Substitutions in a nanobody against a GNAT family N-acetyltransferase

The target is a GNAT family N-acetyltransferase from Enterobacterales.

Target sequence: MGIQFRLAHASDVEAIFDVRTSVTENHLSRKEMQQMGITEATIAAMIAQGPCAWVAIDNGKIVGFSMILTDEGCLFSACVVPDYENKGIGRGLVSAAETELFKHHQIA

Starting nanobody, numbered sequentially like the target: QVQLQESGGGLVQPGGSLRLSCAASGTIARGNAMGWYRQAPGKERELVASIIGRRIIGYAESVEGRFTISRDNVKNTLYLQMNSLKPEDTAMYYCRDVNTGSWGQGTQVTVSS

All structures and binding outcomes here are predictions from modeled complexes, not measurements.

The first step is S50D/I52L/G53S/R96N. In the binder's CDR2, Ser50 packs against target Met36, and Ile52 against Ile38, Leu69 and Phe76; Gly53 and CDR3 Arg96 only graze the target. Next to the starting design, the variant is predicted to bind far worse. It has no reliable pose, though a charge against greasy Met36 is a plausible liability.

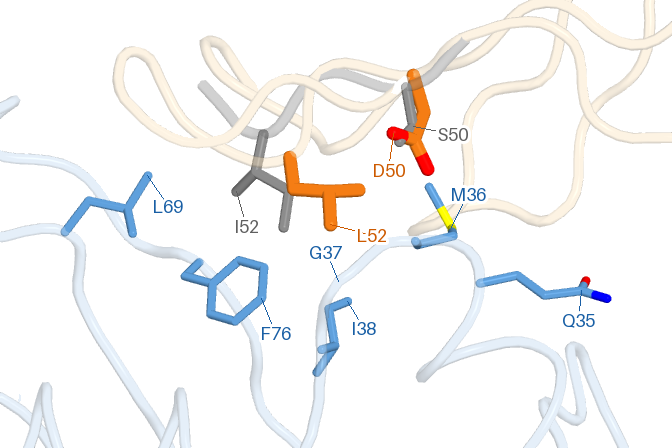
I52L and S50D overlaid on the parent's pose near target Met36, Ile38, Leu69 and Phe76, with old side chains gray, new ones orange and target residues blue. The close-ups each come from a single predicted structure, whose polar contacts are dashed; a bond that most other predictions lack is treated as absent in the text.

R54E/N99P alters CDR2 Arg54, which makes a backbone hydrogen bond to target Glu72, and CDR3 Asn99, which bonds to target Asn26 and the Phe76 backbone. On this prediction, binding would be much weaker. No dependable pose emerges. Proline lacks a backbone NH, and glutamate may be repelled by Glu72.

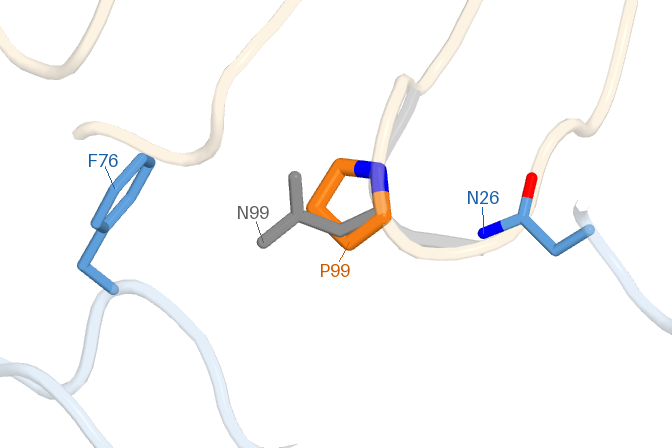
N99P overlaid on the parent's pose, with target Asn26 and Phe76.

R54N/T100H changes binder Arg54 again, along with CDR3 Thr100, which brushes target Asn26. The pair appears to impair modeled binding severely. The complex is too uncertain to show why.

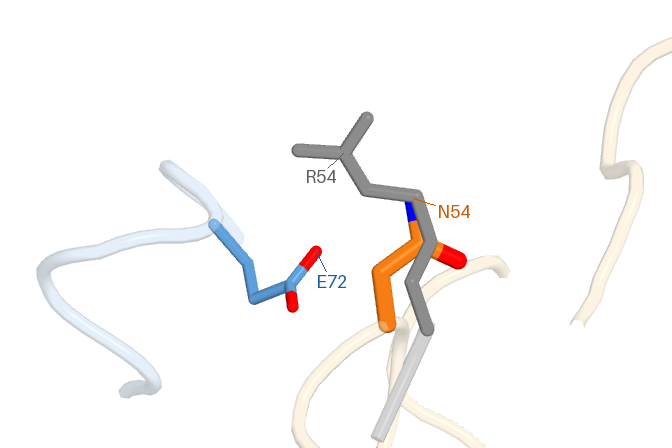
R54N beside target Glu72.

G53S/R96L replaces marginal contacts: binder Gly53 lies near target Leu69 and Glu72, and Arg96 near Asn26, Leu28 and Glu32. The prediction: binding holds about steady, and the parent stays. Binder Ser53 only skims the target and Leu96 has no lasting contact. Binder Ile56 gains packing on target Gly37, perhaps offsetting contacts lost by Val98 and Asn99.

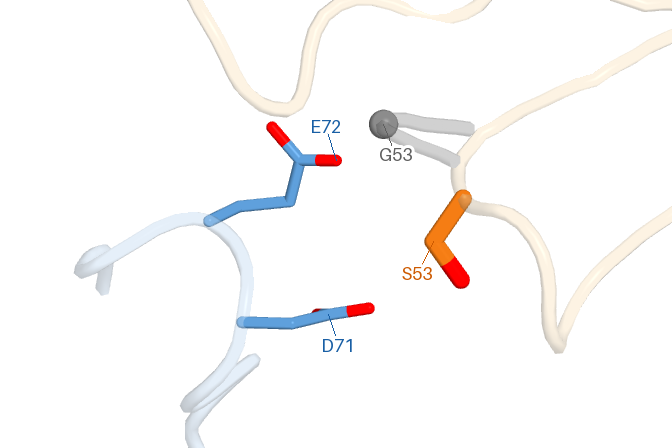
G53S near target Asp71 and Glu72, with the parent laid onto the new pose.

I52Q/N99R swaps out binder Ile52, on the target's Ile38, Leu69 and Phe76 patch, and Asn99, bonded to Asn26 and Phe76. Relative to the parent, this makes a poorer predicted binder. Its placement is unreliable, but a polar amide probably suits that hydrophobic patch badly.

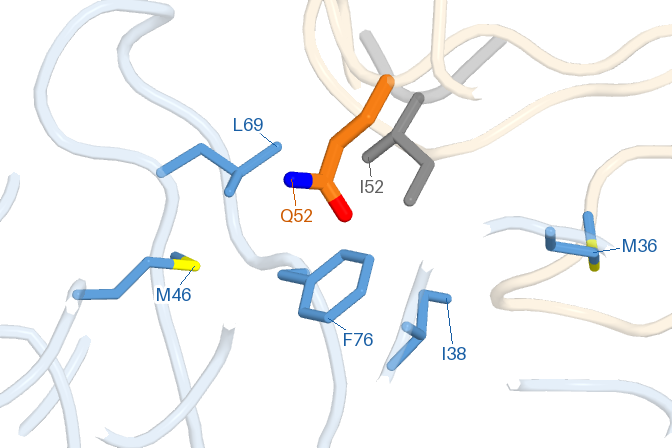
I52Q among target Met36, Ile38, Leu69 and Phe76.

A33I/G53S/G58N enlarges three small binder residues. CDR1 Ala33 grazes target Met36, Gly53 grazes Leu69 and Glu72, and CDR2 Gly58 has no steady partner. As a result of these substitutions, predicted affinity increases, and the variant becomes the parent. Ile33 packs on target Met36 and Phe76, Asn58 on Met36, and Ser53 hydrogen-bonds to Glu72, while binder Arg54 loses its bond there. Covering Met36 more fully probably helps, though the credit cannot be divided.

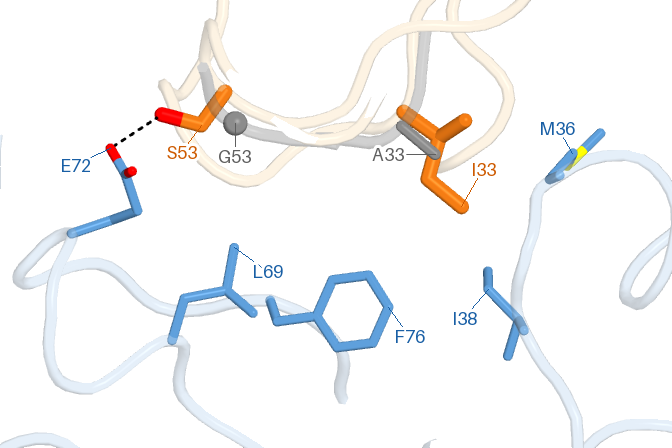
G53S and A33I with target Met36, Glu72 and Phe76.

R30L/S53Y changes CDR1 Arg30, which now bonds to the backbone of target Glu72 and Gly73 and rests on Cys74, and binder Ser53, bonded to Glu72. Next to the parent, the variant is expected to bind worse. Leu30 loses steady contact, and Tyr53 lies against Glu72 without bonding. Those lost hydrogen bonds likely outweigh new ones from binder Asn32 and Tyr37.

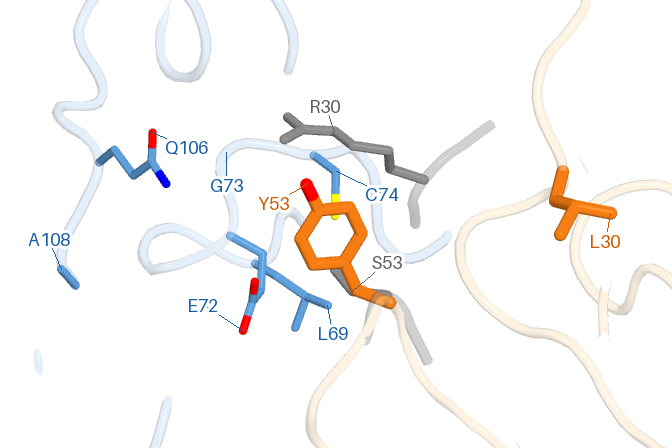
S53Y and R30L near target Glu72, Gly73 and Cys74.

G31L/N58G/V98L involves CDR1 Gly31, just reaching target Cys74, Leu75 and Phe76; binder Asn58, on Met36; and CDR3 Val98, on Leu28 and Met36. On this prediction, binding would be weaker. The pose shifts, Leu31 finds no partner, and Leu98 bonds to target Asn26 and keeps Met36 but leaves Leu28. Binder positions 33 and 58 both stop packing on Met36, which may explain the decline.

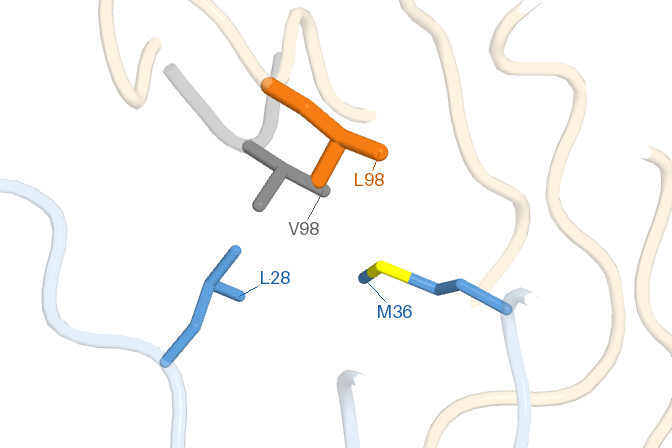
V98L with target Leu28 and Met36.

I52T/I56L alters binder Ile52, now on target Ile38 and Phe76, and CDR2 Ile56, lightly touching Met36 and Leu69. It appears to have little effect on modeled binding, so the parent is kept. Thr52 retains only Phe76, while Leu56 packs on Leu69. A smaller beta-branched residue seems acceptable at 52, although Leu56 may compensate.

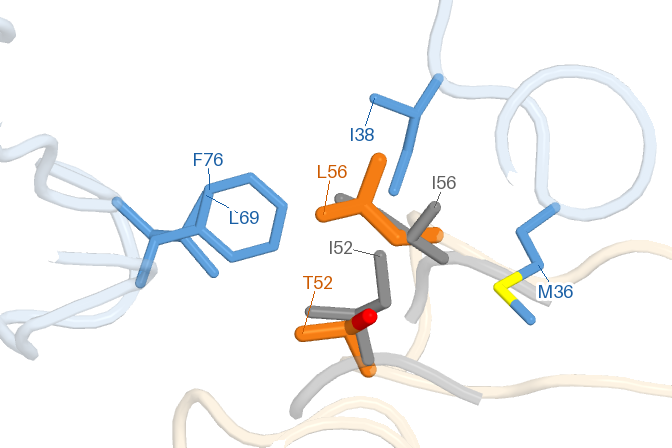
I52T and I56L near target Ile38, Leu69 and Phe76.

I33E/S53T replaces binder Ile33, against target Met36 and Phe76, and Ser53, bonded to Glu72. The prediction: binding deteriorates sharply versus the parent. No trustworthy pose results. Burying a carboxylate between methionine and phenylalanine is the likelier problem, though threonine's extra methyl could contribute.

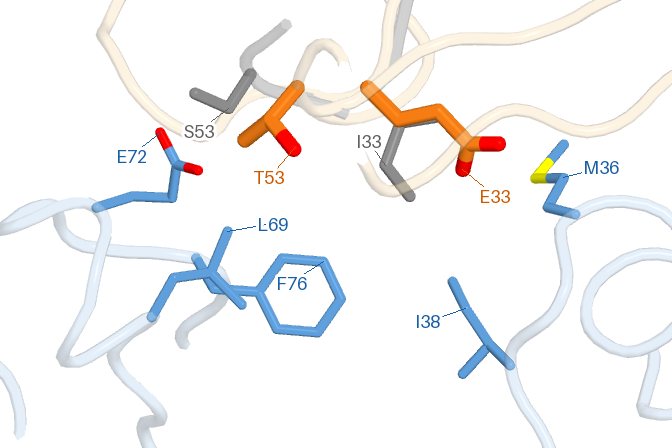
S53T and I33E overlaid on the parent's pose, with target Met36, Glu72 and Phe76.

R30K/I52V/R54S/N99D spans the binder's three loops. Arg30 engages target Glu72, Gly73 and Cys74, Ile52 rests on Ile38 and Phe76, Arg54 has no lasting contact, and Asn99 bonds to Asn26 and Phe76. Relative to the parent, the variant is a better predicted binder and replaces it. Lys30 keeps Glu72 and Cys74, Val52 keeps Phe76, Ser54 grazes Glu72, and Asp99 keeps the backbone bond to Asn26. Binder Ser53 loses its hydrogen bond, but Ile33 reaches target Ile38, and Asn58 adds Gly37 and a bond to the Gln35 backbone. The shorter side chains may let the binder settle closer there.

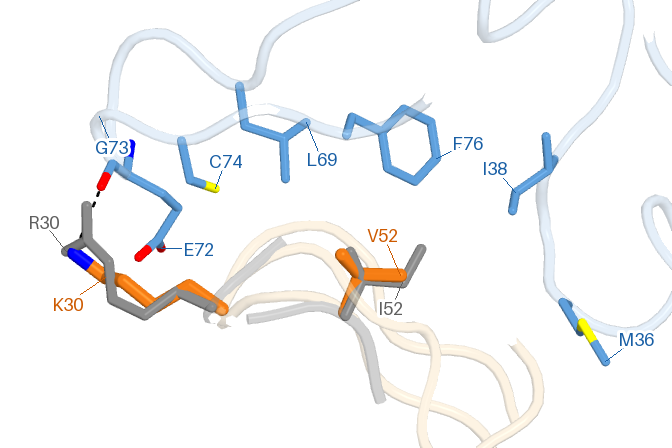
R30K and I52V with target Ile38, Glu72, Cys74 and Phe76.

S50G/N58F/D99S changes binder Ser50, on target Met36; Asn58, bonded to Gln35 and lying along Gln35 to Gly37; and Asp99, bonded to Asn26. As a result, computed affinity decreases greatly. Ser99 keeps its bond, but Gly50 loses contact and Phe58 retains only Met36. A looser fit around the end of that target helix probably outweighs new bonds to Glu72.

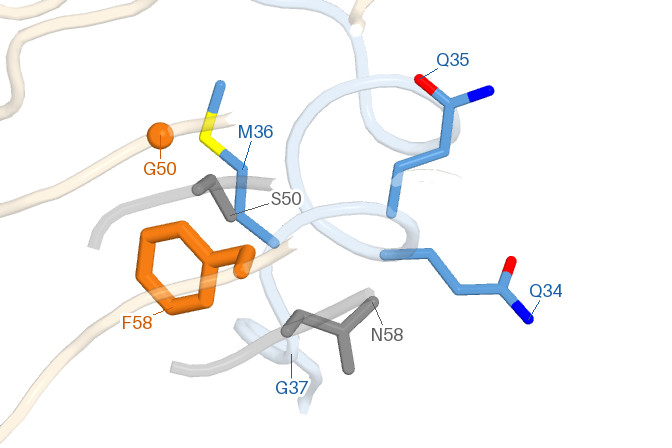
N58F and S50G beside target Gln35, Met36 and Gly37.

S53N/R55E/N58Q falls within CDR2, where Ser53 rests on target Glu72, Arg55 forms a salt bridge with Asp71, and Asn58 bonds to the Gln35 backbone. Next to the parent, the variant is predicted to bind far worse. Asn53 still packs, as does Gln58, though without its hydrogen bond. Glu55 puts a negative charge beside Asp71, and that repulsion is the leading suspect.

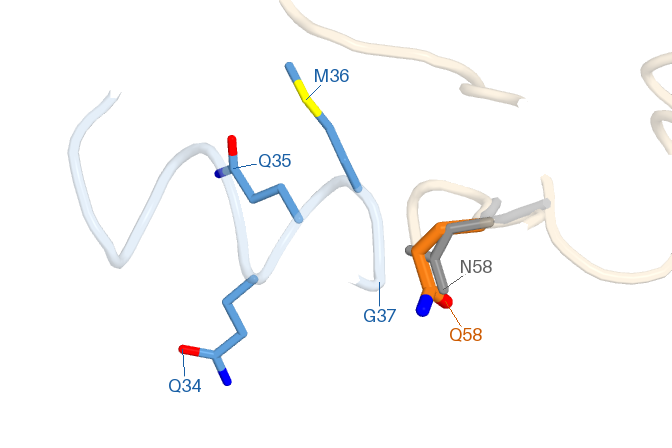
N58Q beside target Gln35, Met36 and Gly37.

V52M/S53N/R55Y replaces binder Val52 on target Phe76, Ser53 on Glu72, and Arg55, the partner of Asp71. On this prediction, binding would be much weaker. The pose is unresolved, but tyrosine cannot form the salt bridge, and longer side chains at 52 and 53 may crowd the interface.

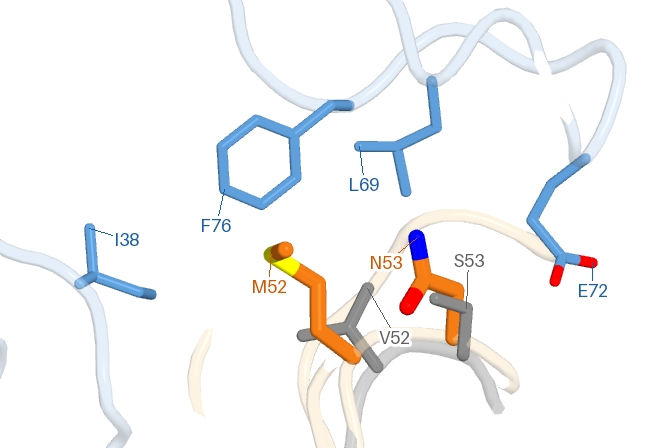
V52M and S53N near target Ile38, Glu72 and Phe76.

K30I/R55H/V98S/D99S alters binder Lys30, on target Glu72 and Cys74; Arg55, paired with Asp71; Val98, on Leu28 and Met36; and Asp99, bonded to Asn26. The set appears to impair modeled binding. Ile30 and His55 still pack but lose their hydrogen bond and salt bridge. Both serines make backbone bonds to Asn26, yet Ser98 gives up valine's hydrophobic contacts. Any of these losses could be responsible.

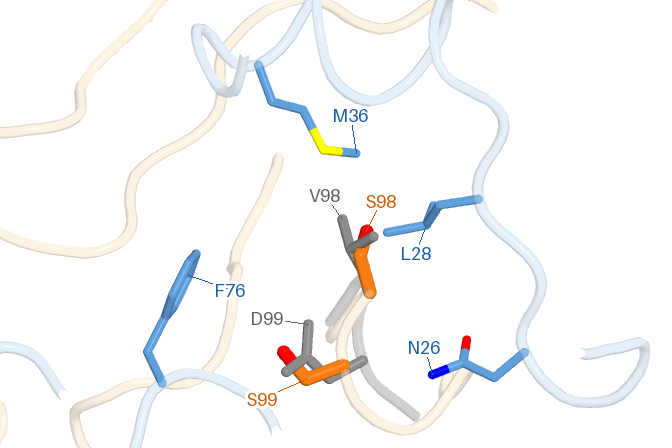
V98S and D99S with target Asn26, Leu28 and Met36.

A29P/I57L changes CDR1 Ala29 and CDR2 Ile57, neither in steady contact with the target. The prediction: binding improves over the parent, and both substitutions are kept. Pro29 remains off the interface and Leu57 only brushes target Met36, so contacts do not explain the gain. Proline might stiffen CDR1 in a useful shape.

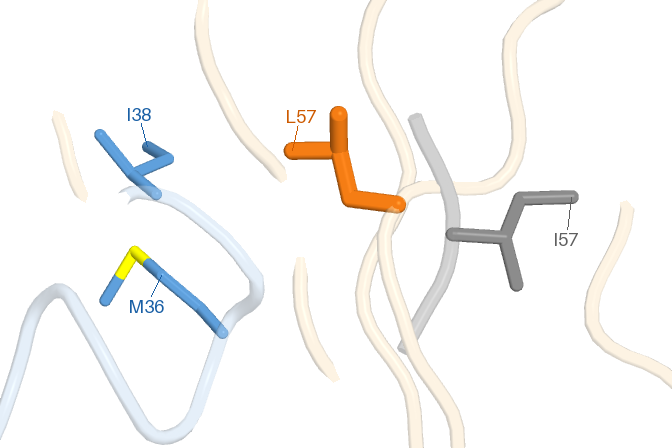
I57L near target Met36 and Ile38.

This last variant is the best overall, with a confidently modeled interface and far stronger predicted binding than the start. It carries A29P/R30K/A33I/I52V/G53S/R54S/I57L/G58N/N99D.

Final sequence: QVQLQESGGGLVQPGGSLRLSCAASGTIPKGNIMGWYRQAPGKERELVASIVSSRILNYAESVEGRFTISRDNVKNTLYLQMNSLKPEDTAMYYCRDVDTGSWGQGTQVTVSS

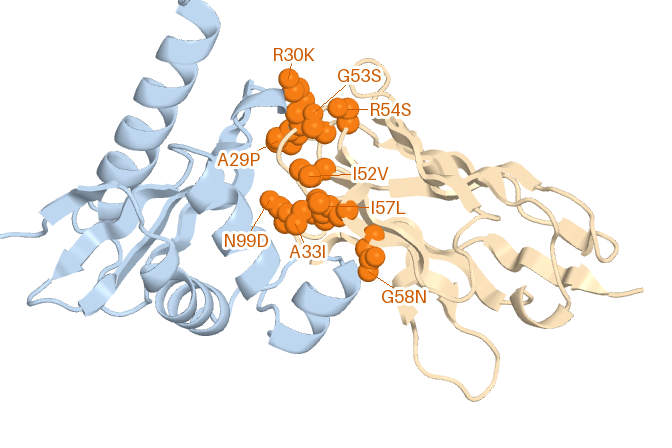
The final complex, with the target pale blue, the binder pale orange and side chains that differ from the start as orange spheres.

The predictions favor a binder that surrounds target Met36 with uncharged side chains: Ile33, framework Leu47, Ser50, Asn58 and Val98. Ile33 also covers target Ile38, Val98 covers Leu28, and Asn58 has the length and polarity to bond to the Gln35 backbone. Against target Phe76, binder position 52 seems best served by a beta-branched residue such as valine.

At the target's acidic edge, the models favor Arg55 opposite Asp71, a long basic residue at 30 reaching the Glu72 backbone, and small hydroxyl side chains at 53 and 54, both of which bond to Glu72 in the final complex. In CDR3, binder Asp99 and Gly101 hold target Asn26 through backbone hydrogen bonds.

The predictions disfavor acidic residues at binder positions 33, 50, 54 and 55, anything larger than serine at 53, leucine, glutamine or methionine at 52, proline or arginine at 99, and replacing Arg55 or Asn58. Every step combines substitutions, so these preferences are inferred from groups of changes.